# Nanobody replacements against NEQ009

The target is NEQ009: MKEIEQVIEEFNRLHKANCKLLEIKDDTIIVLFSGHICFTCGTYDYFEDLAVLLSEKLNKQYGVEKYEQLNGDYIVYYKPKEKIKQTKRDIKVIFFQI

The starting nanobody binder, numbered sequentially along the chain like the target: QVQLVESGGGLVQAGGSLKVSCAASGRTFDLSIMAWFRQAPGKEREFVSGIIFRSLPVYADSVKGRFTISRDNTKNTVSLQMDSLKPEDTAVYYCAAALEFSQYYYDPEEYDYWGQGTQVTVSS

The predicted pose of the binder on its target:
Amino acid sequence: MKEIEQVIEEFNRLHKANCKLLEIKDDTIIVLFSGHICFTCGTYDYFEDLAVLLSEKLNKQYGVEKYEQLNGDYIVYYKPKEKIKQTKRDIKVIFFQI
Amino acid sequence: QVQLVESGGGLVQAGGSLKVSCAASGRTFDLSIMAWFRQAPGKEREFVSGIIFRSLPVYADSVKGRFTISRDNTKNTVSLQMDSLKPEDTAVYYCAAALEFSQYYYDPEEYDYWGQGTQVTVSS
């Protein structure tokens, strides 16, 4: 079982969530978030919690590059922090979290 | 560049089944979605089904439960199995693909590449 899938399974167990690895593309990890965690004020905090777990497992700092809505779910993009372009993430967070 | 080629269209009686396939070639690793649209005479293209990030199927409400989209793991081929066909399913079926995912995946303007289409005709 791949390390990334193991982290997502641990996250799902800890939070009673149903997240799924969609794709690994270059150094981007693309994850589907679904279920109750997508319908709370703290949804972004869940995205960051997975980034922490990925960072710990992979021994490399990962962050949320961006996320997009899909029919009540979210598609979340994780990259090594040194490769995240600030402008896109800041714009999306402002429009969707507030 | 990506090139999309549809196949498998034809004539079928109502209640029958048909499978259409889309073979993708070129720089297909960058695609975030492959989808099927259809266009009946005098109507606009409408979304039918798609596969997001090579793994997540989505369907238009009008075909949910009757159509099944699948991807061949050994080829860059996306297929649409169409069961319980109705005369109103008659259309040209187009394969489409996009580099970037959009939550508006049902909108044809969000797609970068298009095939030439394959005719599906459902007779009563």
């Amino acid at each position: 079982m791949k390390e990334i899938e193991q982290v997502i399974e641990e996250f799902n167990r800890l939070h009673k969530a149903n997240c799924k690895l969609l794709e690994i593309k270059d150094d981007t990890i693309i994850v589907l978030f679904s279920g109750h965690i997508c319908f709370t004020c703290g949804t972004y905090d869940y995205f960051e919690d997975l980034a922490v777990l990925l960072s710990e497992k992979l021994n490399k700092q990962y962050g949320v590059e961006k996320y997009e809505q899909l029919n009540g779910d979210y598609i979340v993009y994780y990259k090594p922090k040194e490769k995240i372009k600030q402008t896109k993430r800041d714009i999306k967070v402002i429009f969707f979290q507030i | 560049q990506v090139q999309l080629v549809e196949s498998g269209g034809g004539l079928v009686q109502a209640g029958g089944s048909l499978k259409v396939s889309c073979a993708a070639s070129g720089r297909t690793f960058d695609l975030s979605i492959m989808a099927w649209f259809r266009q009946a005479p005098g109507k606009e293209r409408e979304f039918v089904s798609g596969i997001i990030f090579r793994s997540l199927p989505v369907y238009a409400d009008s075909v949910k439960g009757r159509f099944t989209i699948s991807r061949d793991n050994t080829k860059n081929t996306v297929s649409l199995q169409m069961d319980s066909l109705k005369p109103e399913d008659t259309a040209v079926y187009y394969c489409a693909a996009a580099l970037e995912f959009s939550q508006y995946y049902y909108d044809p303007e969000e797609y970068d590449y298009w095939g030439q289409g394959t005719q599906v005709t459902v007779s009563s």

All structures and binding effects here are computed, not measured, and may be mistaken.

## 1. Position 103

In the binder's CDR3 loop, Gln103 grazes target Gln69. Does changing glutamine 103 to glutamate enhance predicted binding?

No, it stays about the same, and the starting design remains the parent, the best design so far. Glu103 packs against target Gln69 and hydrogen-bonds to its backbone, without evident benefit.

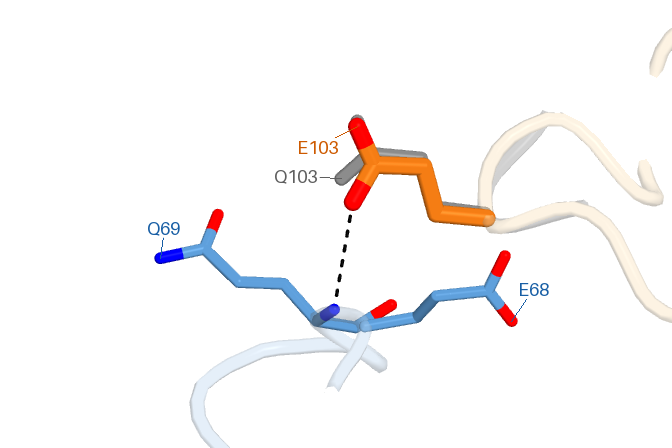
Glutamine 103 (gray) to glutamate (orange), with target Glu68 and Gln69 (blue). The close-ups each come from a single predicted structure, whose polar contacts are dashed; the text goes by what most predictions agree on, which may be fewer bonds.

## 2. Position 99

Binder Leu99 in CDR3 brushes target Lys25. Is leucine 99 to isoleucine predicted to strengthen or weaken binding?

Neither; predicted binding is about the same, so the parent stays. Isoleucine makes the same marginal contact.

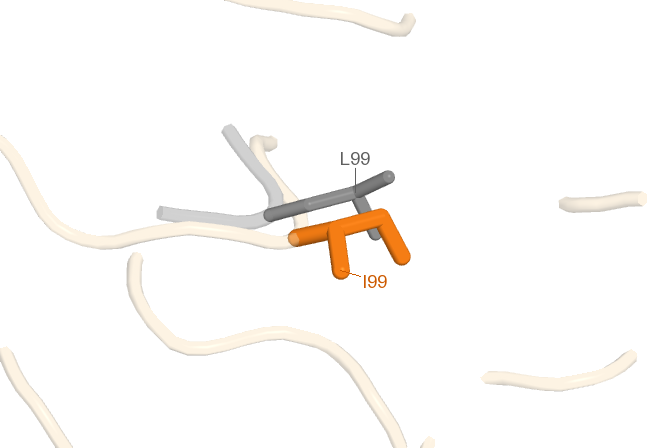
Leucine 99 to isoleucine, with no target residue close enough to draw.

## 3. Position 53

Binder Phe53 in CDR2 rests on target strand residues Leu22, Ile30, Ile75 and Tyr77. What is the expected effect of phenylalanine 53 to histidine?

It is expected to enhance binding greatly, and this variant becomes the parent. His53 keeps that packing and adds hydrogen bonds to target Glu23 and Tyr77. Binder Arg54 now meets target Glu23, while binder Ser55 and Leu56 engage target Leu22. A polar ring probably suits this hydrophobic patch with its polar rim.

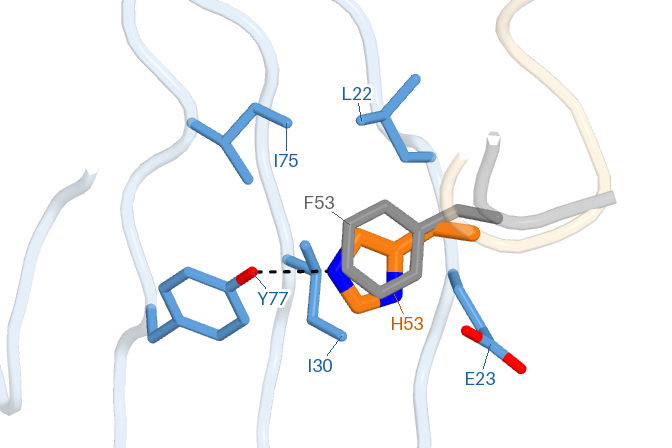
Phenylalanine 53 to histidine, with target Leu22, Glu23, Ile30, Ile75 and Tyr77.

## 4. Positions 29, 53 and 103

Binder Phe29 in CDR1 lies against target Lys25 and Asp26, His53 bonds to target Glu23 and Tyr77, and Gln103 now packs against target Gln69. Do phenylalanine 29 to tryptophan, histidine 53 to phenylalanine and glutamine 103 to asparagine together reduce the binder's hold?

Yes, the predicted hold is greatly reduced, and the parent stays. Trp29 only grazes target Lys25, and Asn103 bonds to the backbone of target Gln69. Phe53 packs but loses both hydrogen bonds, a likely cause given variant 3.

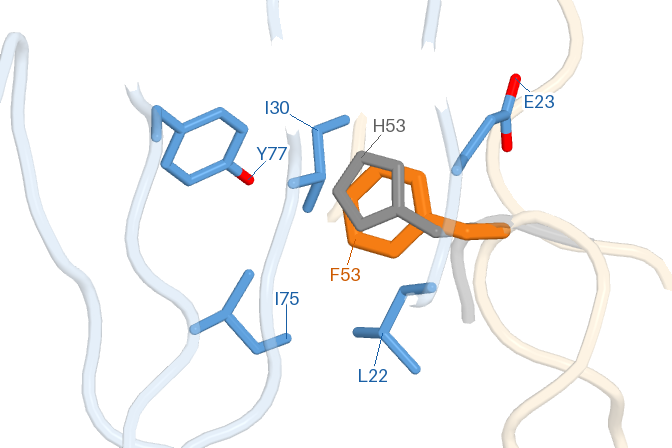
Histidine 53 to phenylalanine, with target Leu22, Glu23, Ile30, Ile75 and Tyr77.

## 5. Position 31

Binder Leu31 in CDR1 scarcely reaches target Lys25. Would leucine 31 to proline make binding worse or better?

Far worse, in the prediction, so the parent stands. No reliable bound arrangement emerges. The faint original contact cannot explain this, but proline may distort the loop's backbone.

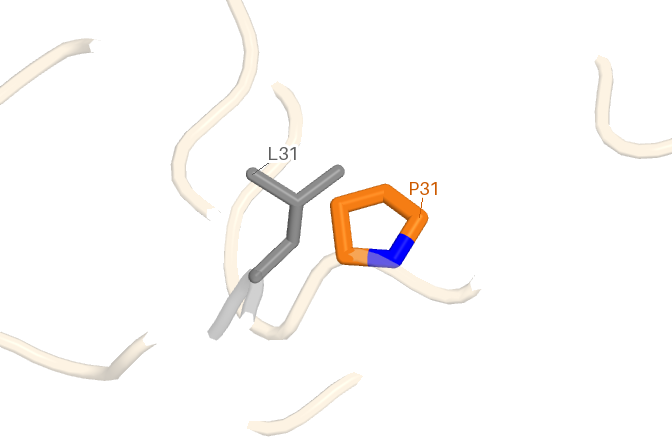
Leucine 31 to proline, with no target residue close enough to draw.

## 6. Position 56

Binder Leu56 in CDR2 nestles against target Leu22 and Leu32. Does leucine 56 to valine enhance binding?

No, it sharply reduces predicted binding, and the parent is kept. The binder cannot be placed with confidence. Shorter, beta-branched valine may fail to reach both target leucines.

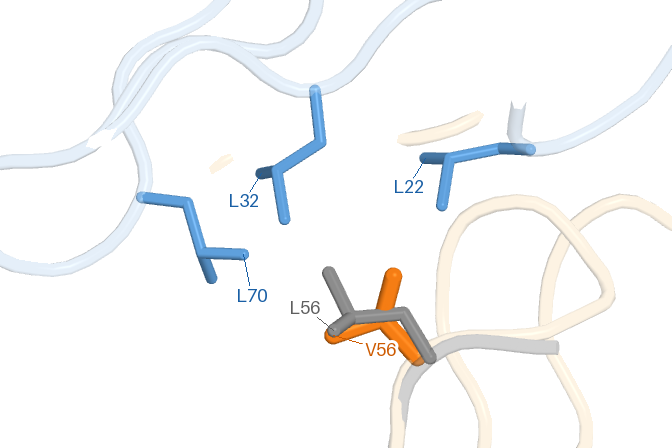
Leucine 56 to valine, laid onto the parent's pose, with target Leu22, Leu32 and Leu70.

## 7. Positions 30, 31 and 105

Binder Asp30 and Leu31 skim target Lys25, while Tyr105 in CDR3 packs against target Leu70 and hydrogen-bonds to target Asn71. Are aspartate 30 to leucine, leucine 31 to tyrosine and tyrosine 105 to asparagine together predicted to strengthen or weaken binding?

They are predicted to weaken it greatly, and the parent stays. The binder's placement is uncertain. Losing the ring at 105 may matter, but no replacement is isolated.

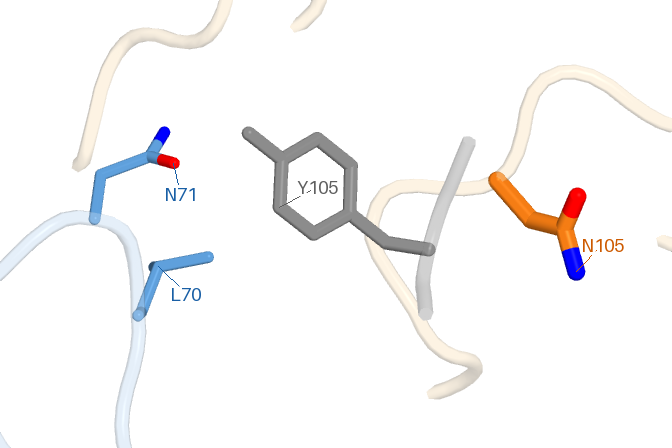
Tyrosine 105 to asparagine, with target Leu70 and Asn71.

## 8. Positions 52, 56 and 105

Binder Ile52 in CDR2 and Tyr105 share target Leu70, while binder Leu56 covers target Leu22 and Leu32. What is expected from combining isoleucine 52 to leucine, leucine 56 to isoleucine and tyrosine 105 to glutamine?

Binding is expected to diminish greatly, so the parent remains. No dependable pose is found, perhaps because several hydrophobic contacts change at once.

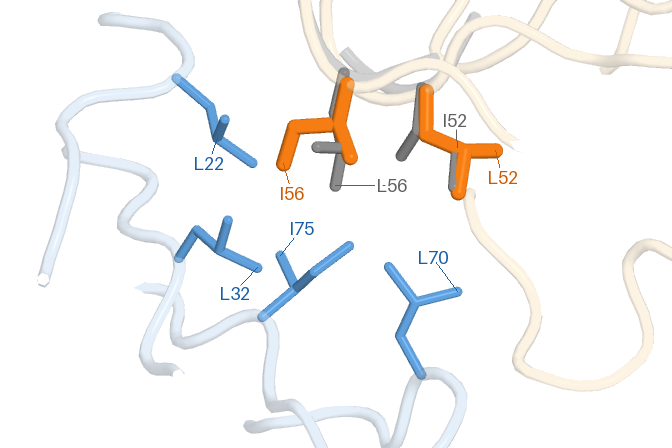
Leucine 56 to isoleucine and isoleucine 52 to leucine, laid onto the parent's pose, with target Leu22, Leu32, Leu70 and Ile75.

## 9. Position 101

Binder Phe101 in CDR3 leans on target Glu68 and Ile75. Does phenylalanine 101 to aspartate reduce the binder's hold?

Yes, the modelled hold is much weaker, and the parent stays. The binder finds no convincing position. Aspartate probably sacrifices packing and brings a repelling charge near target Glu68.

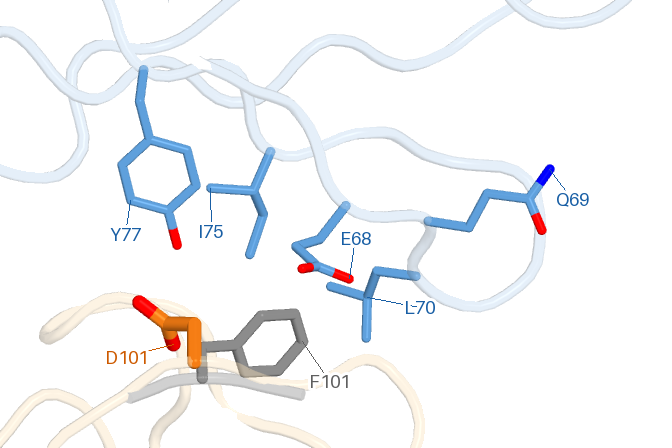
Phenylalanine 101 to aspartate, laid onto the parent's pose, with target Glu68, Leu70 and Ile75.

## 10. Positions 54, 101 and 103

Binder Arg54 in CDR2 forms a salt bridge with target Glu23, Phe101 meets target Glu68 and Ile75, and Gln103 meets target Gln69. Would arginine 54 to histidine, phenylalanine 101 to valine and glutamine 103 to arginine together make binding worse or better?

Worse, as computed, so the parent is kept. His54 trades the salt bridge for a hydrogen bond, Val101 only brushes the target, and Arg103 engages target Glu68. Binder Ile52 also loses target Leu70. Both lost charge pairing and thinner packing may contribute.

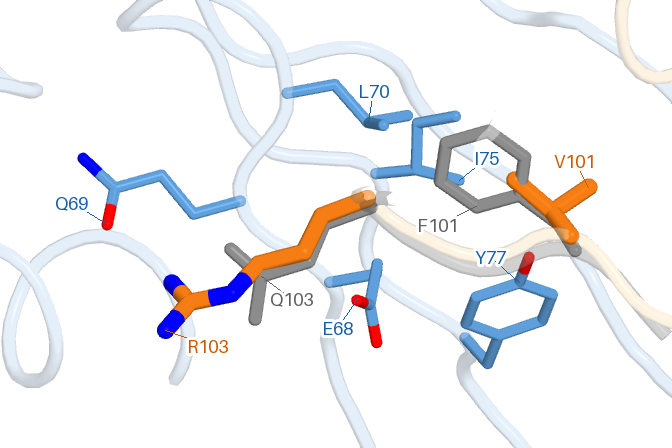
Phenylalanine 101 to valine and glutamine 103 to arginine, with target Glu68, Gln69, Leu70, Ile75 and Tyr77.

## 11. Position 56

Binder Leu56 spans target Leu22 and Leu32. Does leucine 56 to isoleucine alone enhance binding?

No, predicted binding falls steeply, and the parent stands. No reliable pose emerges. Size is unchanged, so branching probably matters, and this replacement could suffice to explain variant 8.

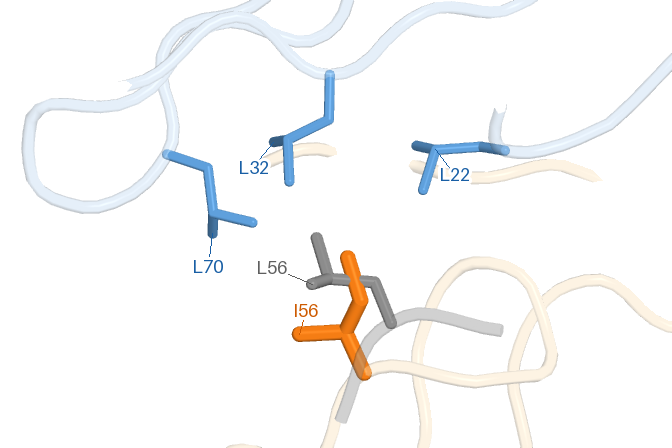
Leucine 56 to isoleucine, with target Leu22, Leu32 and Leu70.

## 12. Positions 29, 54 and 100

Binder Phe29 contacts target Lys25 and Asp26, Arg54 pairs with target Glu23, and Glu100 in CDR3 has no lasting target contact. Are phenylalanine 29 to serine, arginine 54 to lysine and glutamate 100 to glutamine together predicted to strengthen or weaken binding?

They are predicted to strengthen it, and all three enter the parent. Ser29 grazes target Lys25, Lys54 keeps the salt bridge, and Gln100 still lacks a steady partner. These contacts neither explain the gain nor single out a replacement.

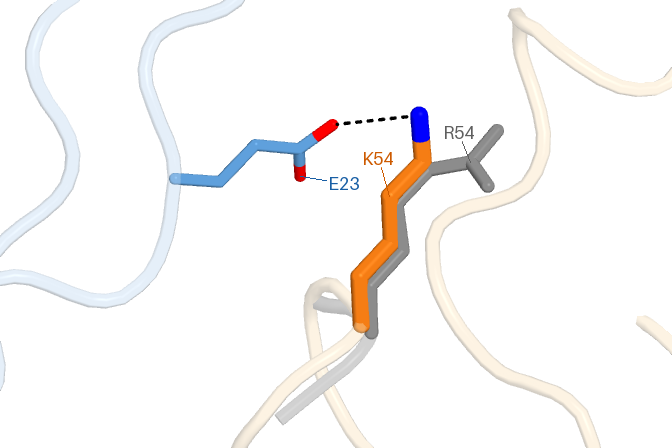
Arginine 54 to lysine, with target Glu23.

## 13. Position 31

Binder Leu31 lightly touches target Lys25. What is the expected effect of leucine 31 to isoleucine?

It is expected to enhance binding and is carried forward. Ile31 touches just as lightly, so its contacts leave the gain unexplained.

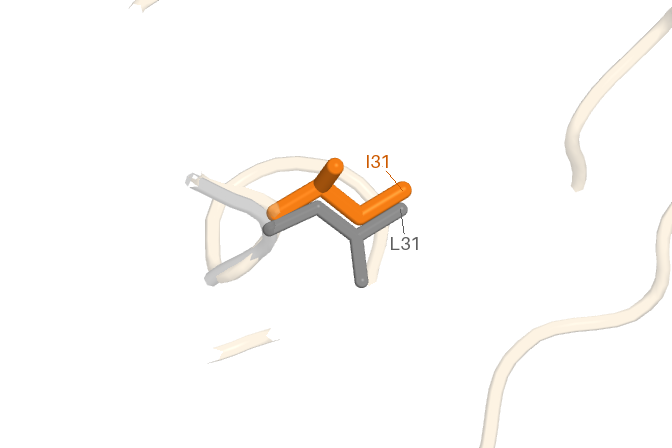
Leucine 31 to isoleucine, with no target residue close enough to draw.

## 14. Positions 29, 30 and 105

Binder Ser29 now makes a backbone hydrogen bond to target Lys25, which binder Asp30 brushes, and Tyr105 engages target Leu70 and Asn71. Do serine 29 to phenylalanine, aspartate 30 to glutamate and tyrosine 105 to phenylalanine together reduce the hold?

Yes, the predicted hold is reduced, and the parent stays. Phe29 and Glu30 only skim target Lys25. Phe105 keeps its packing but lacks the hydroxyl to bond with target Asn71. Either lost hydrogen bond could contribute.

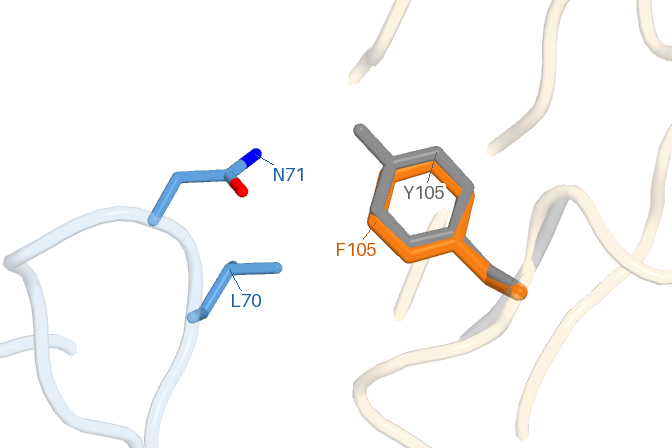
Tyrosine 105 to phenylalanine, with target Leu70 and Asn71.

## 15. Positions 29, 101 and 105

Binder Ser29 bonds to target Lys25, Phe101 covers target Glu68, Leu70 and Ile75, and Tyr105 meets target Leu70 and Asn71. Would serine 29 to valine, phenylalanine 101 to leucine and tyrosine 105 to tryptophan together make binding worse or better?

Far worse, as modelled, so the parent remains. The binder shifts: Val29 loses steady contact, Leu101 moves to target Lys25, Thr28 and Ile30, and Trp105 keeps only target Leu70. New hydrogen bonds form elsewhere, but binder His53 and Lys54 lose their bonds to target Glu23, and Ile52 leaves target Leu70. The original aromatic pair may help set the orientation.

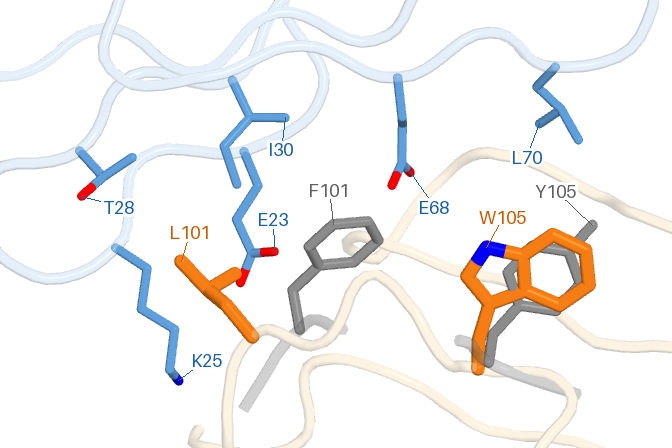
Phenylalanine 101 to leucine and tyrosine 105 to tryptophan, with the parent laid onto the new pose, near target Lys25, Thr28, Ile30 and Leu70.

## 16. Position 56

Binder Leu56 still sits against target Leu22 and Leu32. Does leucine 56 to phenylalanine enhance binding?

No, it greatly reduces predicted binding, and the parent is kept. Phe56 contacts target Leu32 and Leu70 but loses Leu22, suggesting that shape matters beyond hydrophobicity.

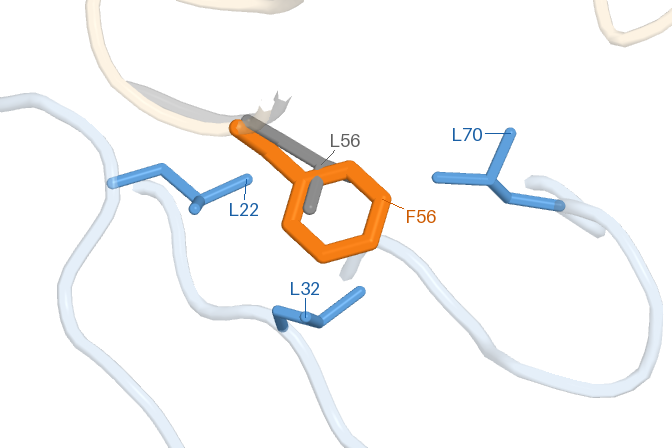
Leucine 56 to phenylalanine, with target Leu22, Leu32 and Leu70.

## What the predictions favor

The best design is variant 13, predicted to bind far better than the start. It carries Ser29, Ile31, His53, Lys54 and Gln100: QVQLVESGGGLVQAGGSLKVSCAASGRTSDISIMAWFRQAPGKEREFVSGIIHKSLPVYADSVKGRFTISRDNTKNTVSLQMDSLKPEDTAVYYCAAALQFSQYYYDPEEYDYWGQGTQVTVSS

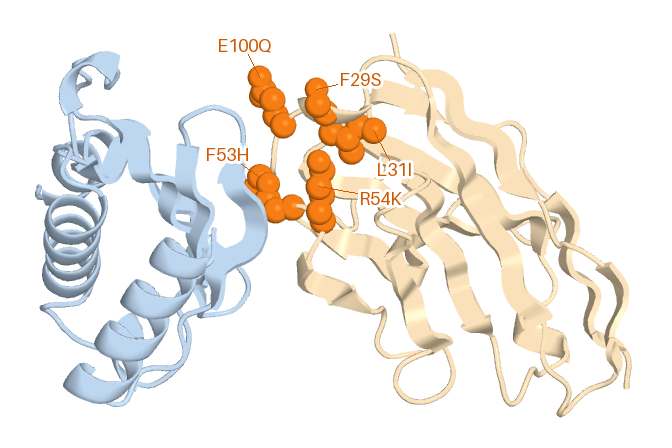
The final complex, with the target pale blue, the binder pale orange and side chains that differ from the start as orange spheres.

In CDR2, the predictions favor histidine at 53, which combines hydrophobic packing with hydrogen bonds to target Glu23 and Tyr77, and leucine at 56, against target Leu22 and Leu32. Alongside them, a positive side chain at 54 pairs with target Glu23, Ser55 bonds to the backbone of target Leu22, and Ile52 rests on target Leu70.

In CDR3, they favor phenylalanine at 101, over target Glu68, Leu70 and Ile75, and tyrosine at 105, reaching target Leu70 and Asn71, though 105 changes only in combinations. In CDR1 they favor isoleucine at 31. Binder Ser29, Lys54 and Gln100 are supported only as a group.

They disfavor proline at binder position 31, phenylalanine at 53, aspartate at 101, and valine, isoleucine or phenylalanine at 56, where even a conservative replacement carries a large predicted cost.